The target was a helicase associated domain-containing protein from Streptomycetaceae, possibly a single domain of it.

Target sequence: APLGAFERGVAALAQYKAREGSVTVPRGHVERLEDGSEVKLGVFLSNSKSRRAKLTADRLQALAGLGLEWAAQEGAA

The site was an alanine-rich helical surface with neighbouring loops and scattered charged residues. The binder was a nanobody, numbered sequentially along its chain.

Starting sequence: DVQLQASGGGSVQAGGSLRLSCVASQNISRFYLLGWYRQVPGSQRERVALIVLDETDYAGSVEGRFTISRDNAKNSIYLQMNNLKPEDSAVYYCRAEGRNQYWGQGTQVTVSS

Co-folded model of the target and the binder:
Amino acid sequence: APLGAFERGVAALAQYKAREGSVTVPRGHVERLEDGSEVKLGVFLSNSKSRRAKLTADRLQALAGLGLEWAAQEGAA
Amino acid sequence: DVQLQASGGGSVQAGGSLRLSCVASQNISRFYLLGWYRQVPGSQRERVALIVLDETDYAGSVEGRFTISRDNAKNSIYLQMNNLKPEDSAVYYCRAEGRNQYWGQGTQVTVSS
Repeated sequence: APLGAFERGVAALAQYKAREGSVTVPRGHVERLEDGSEVKLGVFLSNSKSRRAKLTADRLQALAGLGLEWAAQEGAA
Repeated sequence: DVQLQASGGGSVQAGGSLRLSCVASQNISRFYLLGWYRQVPGSQRERVALIVLDETDYAGSVEGRFTISRDNAKNSIYLQMNNLKPEDSAVYYCRAEGRNQYWGQGTQVTVSS
């Protein structure tokens, strides 16, 4: 089955980080995945941050593990 | 530092099966992306199968024939390859990613028609 939208966002962030060395992604950035599809990565990150309280613990841990400081803050879960 | 050790490659006739294994030196539950990639000489490395947060994704050319799985207790990632075709011949690399990206050393798969 194809990846869900959140999982595509995680894959896109991981790809961006590997290439750029940073998880600071411009607001309008679009990341092209290996299958040619595109992810609006800047929007994905902005939406994830604003909806932080609705993220499951495993999703929040994934974003924190990739290096997003706002996802690692105490009280997140 | 994490090391990934890939194994299980070999030679097989078309229609055959192989199971690739990748053993990590650390607990794989900390990785949010696990996968298998393959590469033939002169080509870019291509995605074969991924696990991202317990969801799987496959390249169209292998869908229905290959299955990626993980066993956290054994710190292992697997690729079950059924109904192999000559175009599946390649070096197969496992991948794990969390805060850092790690790759296995590769294992050769050769499929004869």

At the outset, binder Val52 and Leu53 in CDR2 covered target Leu3, Phe6, Glu7, Val10 and Ala62. Binder Tyr32 in CDR1 lay against target Gln61, Ala62 and Gly65, and Arg99 in CDR3 hydrogen-bonded to target Gly65, backbone to backbone. Nothing was measured; all structures and outcomes were computed predictions. Each variant was compared with the template, the best design up to that point.

For the Leu33 to Val variant, the predicted affinity improved. In CDR1, the leucine had only grazed target Ala11, and the valine instead brushed target Val10 and Ala14. The shorter, branched side chain may have sat more comfortably against the helix, though such light contacts explained little. Val33 entered the template.

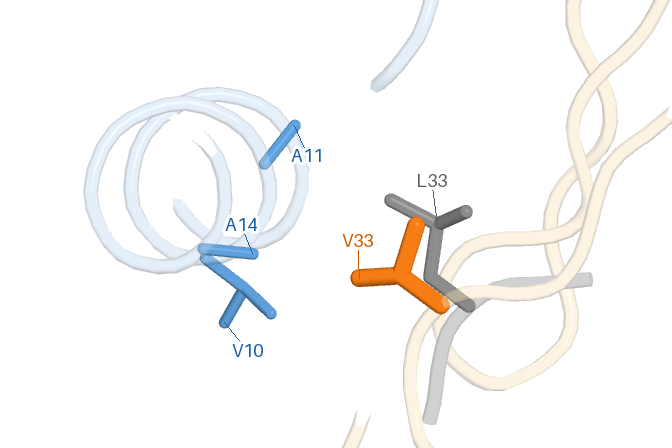
Leu33 to Val, with the old side chain in gray, the new one in orange, and target Val10, Ala11 and Ala14 in blue. Here and below, any dashes link polar atoms that lie close in one sampled model; a bond that most other predictions lack is treated as absent in the text.

Swapping Leu53 to Phe was predicted to put the design far behind the template. The leucine had rested against target Phe6, Glu7 and Ala62, whereas the variant could not be placed reliably on the target. A rigid ring was probably too bulky for that space between helices.

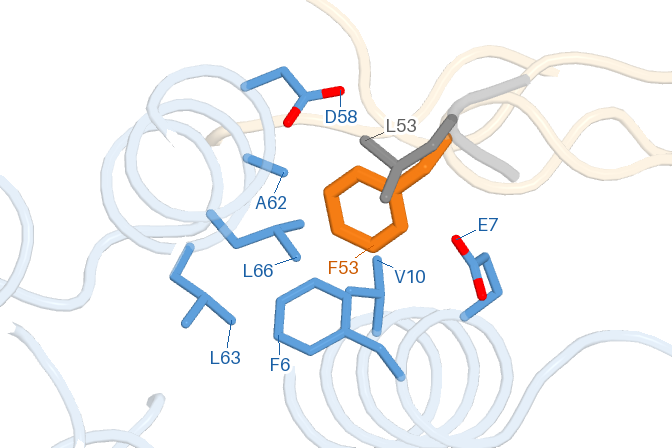
Leu53 to Phe, overlaid on the earlier pose, with target Phe6, Glu7, Val10 and Ala62.

The Gly98 to Ser variant was expected to bind less tightly than the template. This CDR3 glycine had lightly touched target Lys17, Gly65 and Leu66. The serine's backbone hydrogen-bonded to Lys17, but adding a side chain may have crowded the loop or strained a conformation that glycine adopts easily.

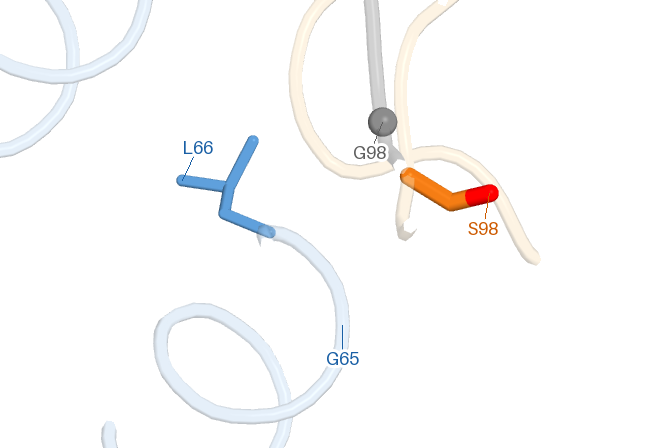
Gly98 to Ser beside target Gly65 and Leu66.

With Val52 to Tyr, the computed affinity declined sharply. Valine had fitted against target Leu3, Glu7 and Val10, and no dependable binding arrangement emerged with tyrosine. The patch seemed to have room for a compact hydrophobic group but not a long aromatic one.

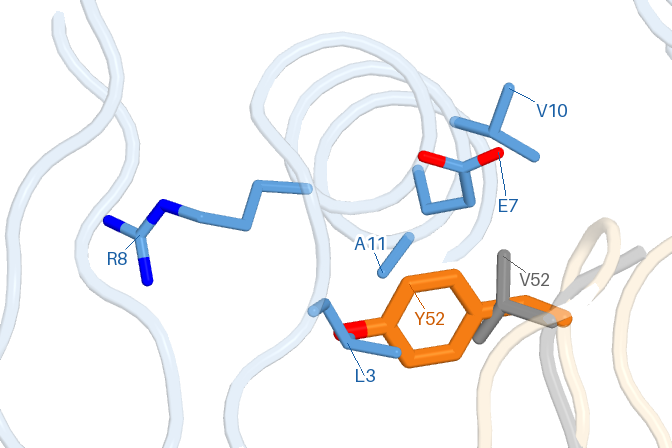
Val52 to Tyr, overlaid on the earlier pose, with target Leu3, Glu7, Val10 and Ala11.

Tyr32 to Trp together with Val33 to Asp came out far behind the template in the prediction. The original CDR1 pair had reached target Gln61, Ala62 and Gly65 and, faintly, Val10 and Ala14; the variant's placement was uncertain. Either the larger ring or a charge beside nonpolar residues could have been responsible.

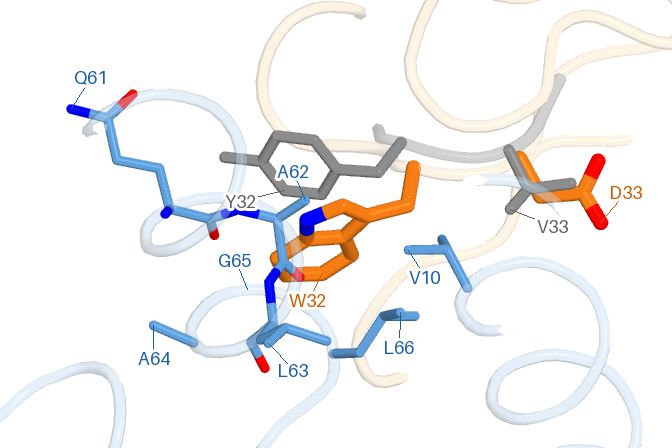
Tyr32 to Trp and Val33 to Asp, overlaid on the earlier pose, with target Val10, Gln61, Ala62 and Gly65.

The Glu97 to His variant was predicted to bind much more tightly than the template. Both side chains at this CDR3 position lay against target Ala14. Elsewhere, binder Val33 settled onto target Val10, and framework Tyr37 gained a hydrogen bond to target Glu34. A largely neutral ring is easier to bury against alanine than a carboxylate, which plausibly let the nanobody seat more closely. His97 was carried forward.

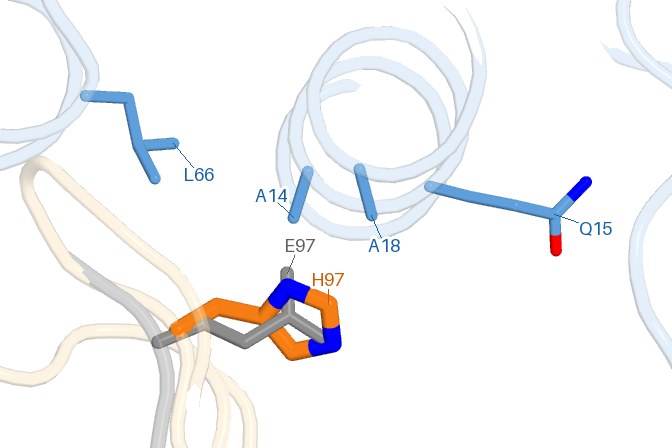
Glu97 to His with target Ala14, Gln15, Ala18 and Leu66.

For the variant combining Asp54 to Arg and Asp57 to Asn, the modelled affinity rose. These CDR2 aspartates had sat near like charges, target Asp58 and Asp35 respectively. Arg54 now formed a salt bridge with Asp58, while Asn57 stayed against target Leu3 and hydrogen-bonded to the backbone of target Ala1. Relief of repulsion was a likely reason, although neither swap could be credited alone. Both joined the template.

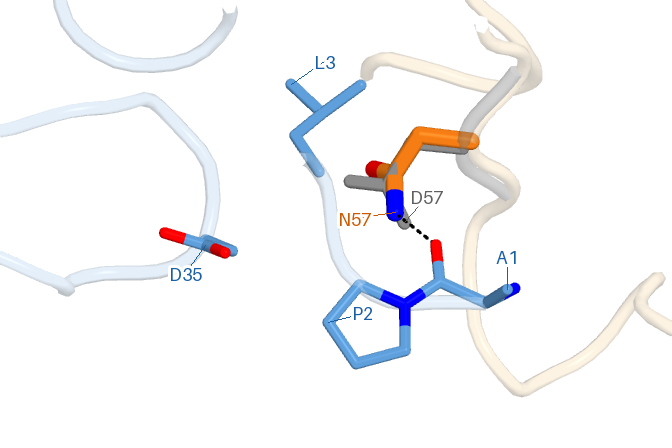
Asp57 to Asn with target Ala1, Pro2, Leu3 and Asp35.

If tested, Glu55 to Tyr was expected to fall far behind the template. The CDR2 glutamate had leaned on target Glu7, despite their like charges, and hydrogen-bonded to the backbone of target Gly4. With tyrosine, no convincing complex was found. That hydrogen bond may have outweighed the repulsion, or the ring may simply not have fitted.

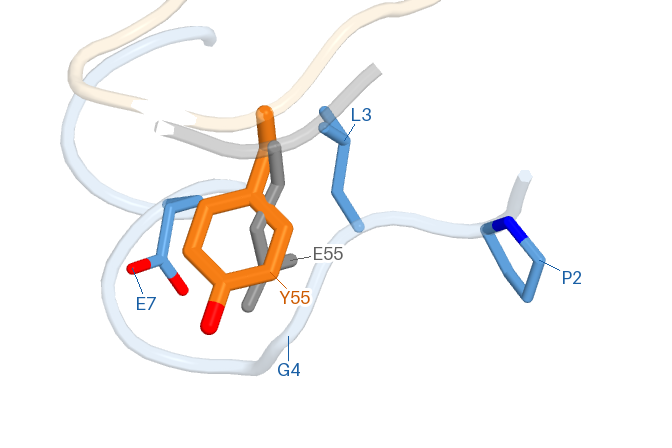
Glu55 to Tyr near target Pro2, Leu3, Gly4 and Glu7.

The Gln101 to Asn variant was predicted to bind about as well as the template. Either amide in CDR3 reached target Ala18, so the extra length of glutamine appeared unimportant. The template kept Gln101.

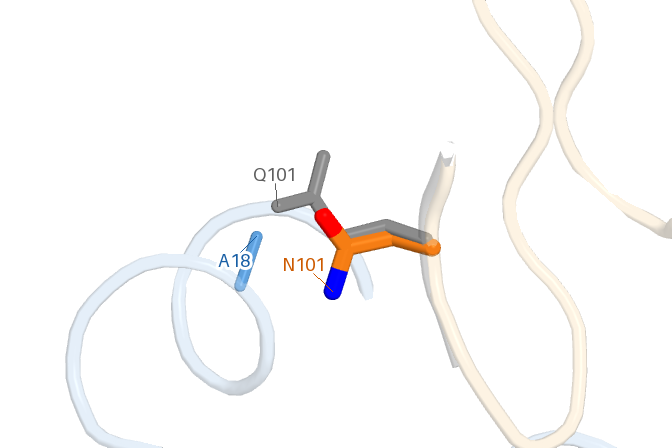
Gln101 to Asn beside target Ala18.

With Leu53 to His and Gly98 to Arg, the predicted affinity dropped steeply. His53 stayed against target Phe6 and Glu7, exchanged Ala62 for Asp58, and hydrogen-bonded to both acids. Arg98, like glycine, only skimmed the target. Binder Val52 gained target Ala11, but binder Tyr32 and Val33 lost their packing on target Gly65 and Val10. Polarity at 53, bulk at 98 or both may have unseated CDR1.

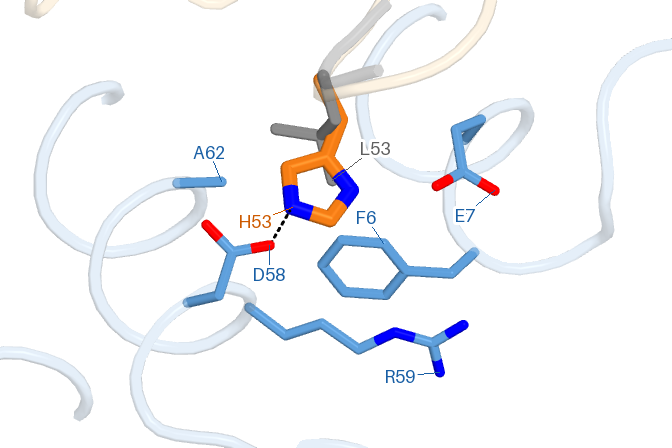
Leu53 to His among target Phe6, Glu7, Asp58 and Ala62.

Asn57 to His was computed to come out behind the template. Histidine preserved both the hydrogen bond to the target Ala1 backbone and the packing against target Leu3, so the contacts did not explain the decline.

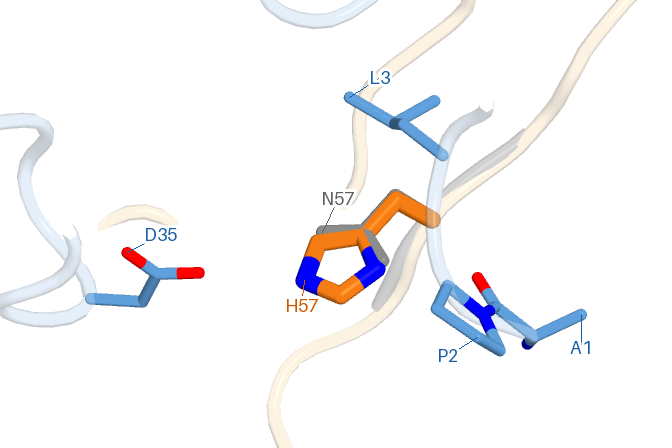
Asn57 to His with target Ala1, Pro2, Leu3 and Asp35.

The Tyr32 to Asn variant was expected to hold the target less tightly than the template did. Where the ring had spanned target Gln61, Ala62 and Gly65, asparagine reached only Ala62. Binder Val33 also slipped from target Val10, although binder Arg99 picked up target Gly67. A small polar group probably covered too little of the helix.

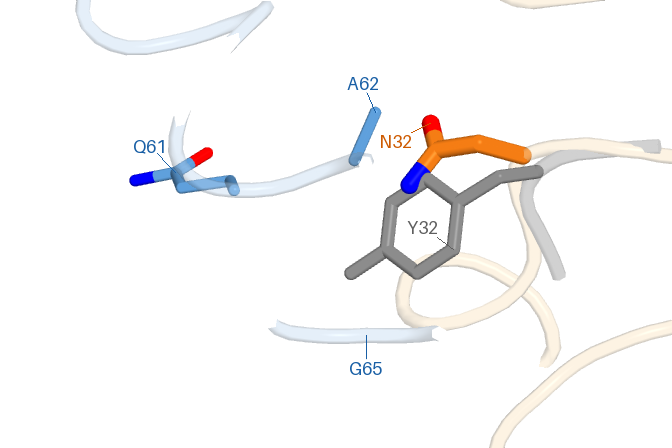
Tyr32 to Asn facing target Gln61, Ala62 and Gly65.

For the Gly98 to Ile variant, the modelled affinity fell by a wide margin. Isoleucine made the same glancing contacts as glycine with target Lys17, Gly65 and Leu66. Binder Tyr32 gained a hydrogen bond to target Gln61 but left Gly65, and binder Val33 loosened from target Val10. Alongside the serine result, this suggested that a side chain here disturbed the surrounding fit, more so when larger.

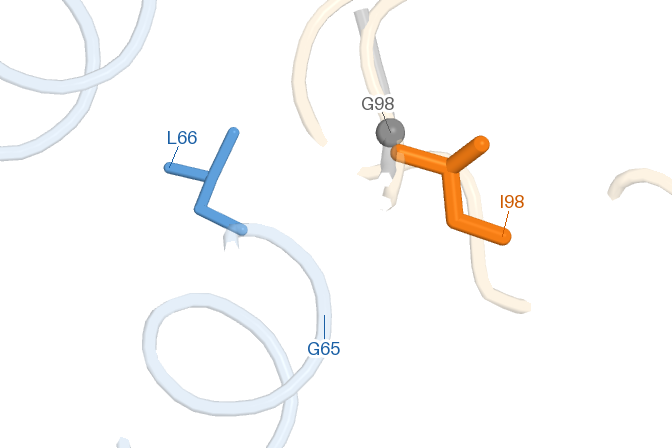
Gly98 to Ile beside target Gly65 and Leu66.

Asn57 to Phe combined with Arg99 to Phe was predicted to trail the template. Phe57 still met target Leu3 but lacked the hydrogen bond to Ala1. Phe99 kept its backbone hydrogen bonds to target Lys17 and Gly65 and added contact with Gly67, while giving up arginine's salt bridge to target Glu69. Either lost polar interaction could have contributed.

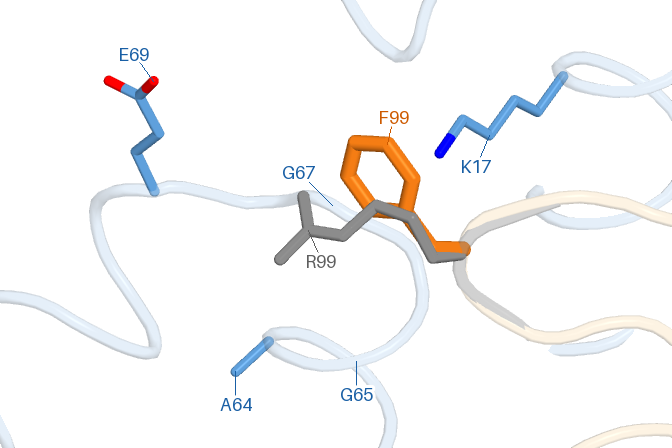
Arg99 to Phe with target Lys17, Gly65, Gly67 and Glu69.

The Arg99 to Ile variant was expected to bind about as tightly as the template. Its backbone hydrogen bonds to target Lys17 and Gly65 survived, amid some rearranged CDR1 and CDR2 contacts. Losing the salt bridge to target Glu69 may have been offset by losing the repulsion from Lys17. This pointed tentatively to position 57 as the cost in the preceding variant. Arg99 stayed.

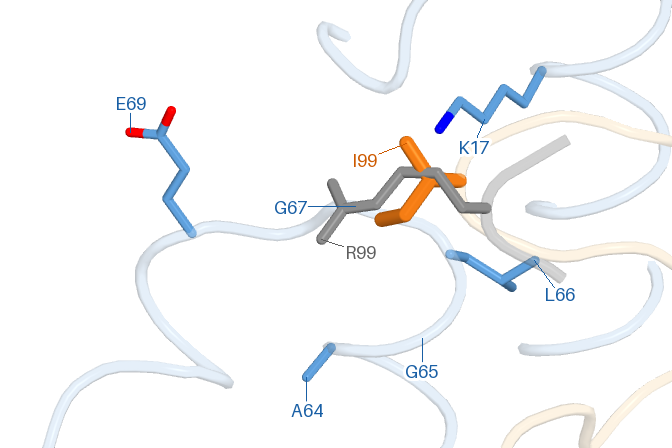
Arg99 to Ile with target Lys17, Gly65, Leu66 and Glu69.

With Tyr32 to Leu, the computed affinity declined greatly. Leucine retained target Ala62 and Gly65 but traded Gln61 for Leu66, and neighbouring binder Val33 lost its packing against both target Val10 and Ala14. Hydrophobicity alone seemed insufficient: a branched side chain may have seated CDR1 differently from a flat ring.

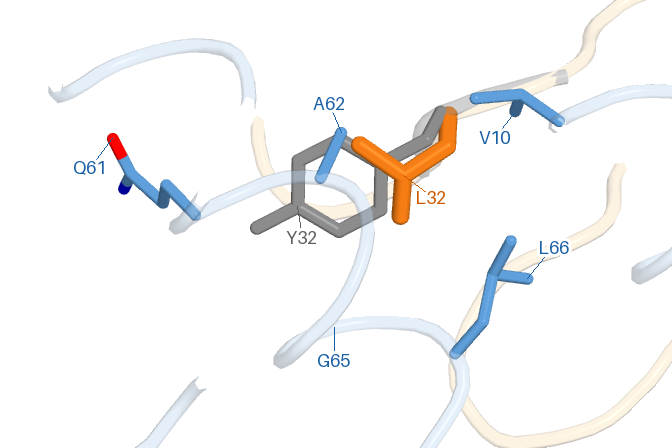
Tyr32 to Leu with target Val10, Gln61, Ala62, Gly65 and Leu66.

Tyr32 to Phe came out roughly level with the template in the prediction. The ring remained on target Gln61 and Ala62, although its contact with Gly65 lapsed, as did that of binder Val33 with target Val10. The ring therefore appeared to matter more than the hydroxyl. Tyr32 was retained.

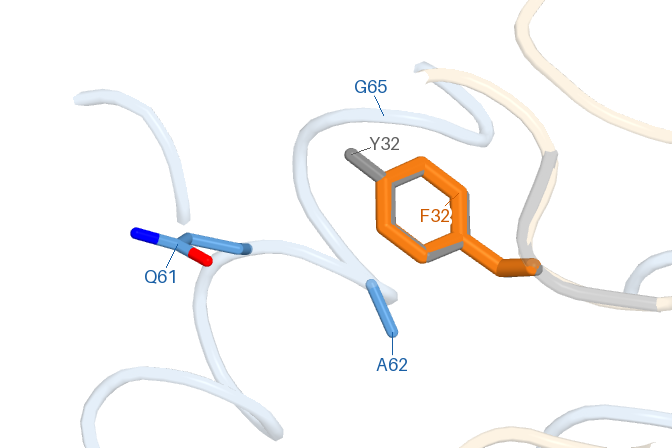
Tyr32 to Phe facing target Gln61, Ala62 and Gly65.

The variant with Asn57 to Trp and Gln101 to Val was predicted to bind less tightly than the template. Trp57 lay against target Leu3 and Asp35 without hydrogen-bonding to Ala1, while Val101 kept the contact with target Ala18. Among other shifts, binder Tyr37 lost its hydrogen bond to target Glu34. Bulk at 57 was a plausible cause, but the swaps were not separated.

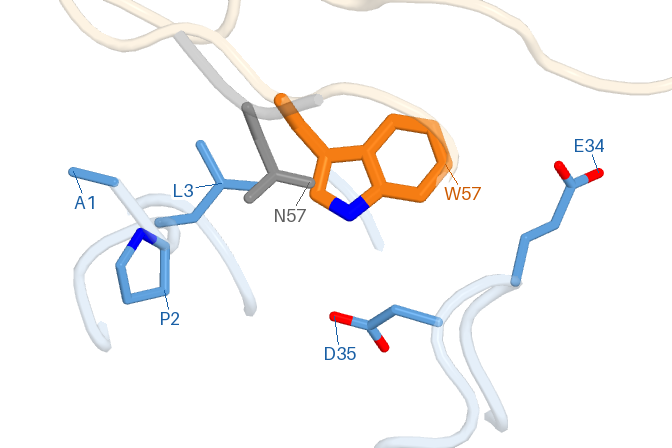
Asn57 to Trp with target Ala1, Leu3, Glu34 and Asp35.

The best design overall carried Leu33 to Val, Asp54 to Arg, Asp57 to Asn and Glu97 to His. It was predicted to bind far better than the starting nanobody, with a confidently modelled interface.

Final sequence: DVQLQASGGGSVQAGGSLRLSCVASQNISRFYVLGWYRQVPGSQRERVALIVLRETNYAGSVEGRFTISRDNAKNSIYLQMNNLKPEDSAVYYCRAHGRNQYWGQGTQVTVSS

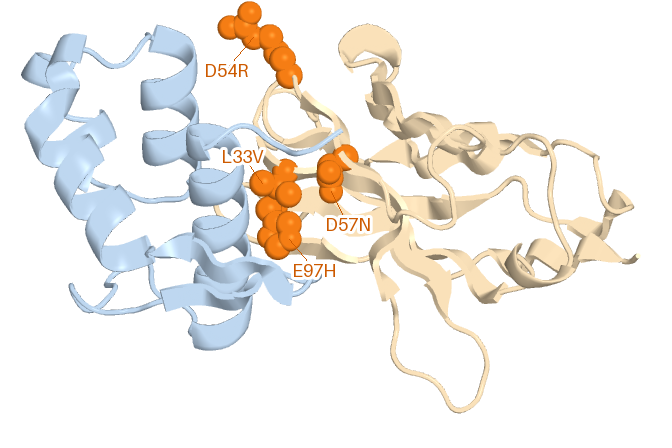
The final complex, with the target in pale blue, the binder in pale orange and the side chains changed from the start as orange spheres.

The predictions favored a binder with compact hydrophobic side chains against the target's helices: Val33 on target Val10 and Ala14, Val52 on target Leu3, Glu7 and Val10, and Leu53 on target Phe6, Glu7 and Ala62. They also favored tyrosine or phenylalanine at binder position 32, histidine over glutamate at 97, and glycine at 98.

Around that core, the preferred polar contacts were binder Arg54 with target Asp58, binder Glu55 and Asn57 with the target backbone at Gly4 and Ala1, and framework Tyr37 and Arg47 with target Glu34. Binder position 99, which bonded through its backbone, tolerated isoleucine, and 101 tolerated a shorter amide. The predictions argued against aromatic rings at binder positions 52, 53, 55 and 57, losing the ring at 32, adding a side chain at 98, and setting a pair of acids opposite target Asp35 and Asp58.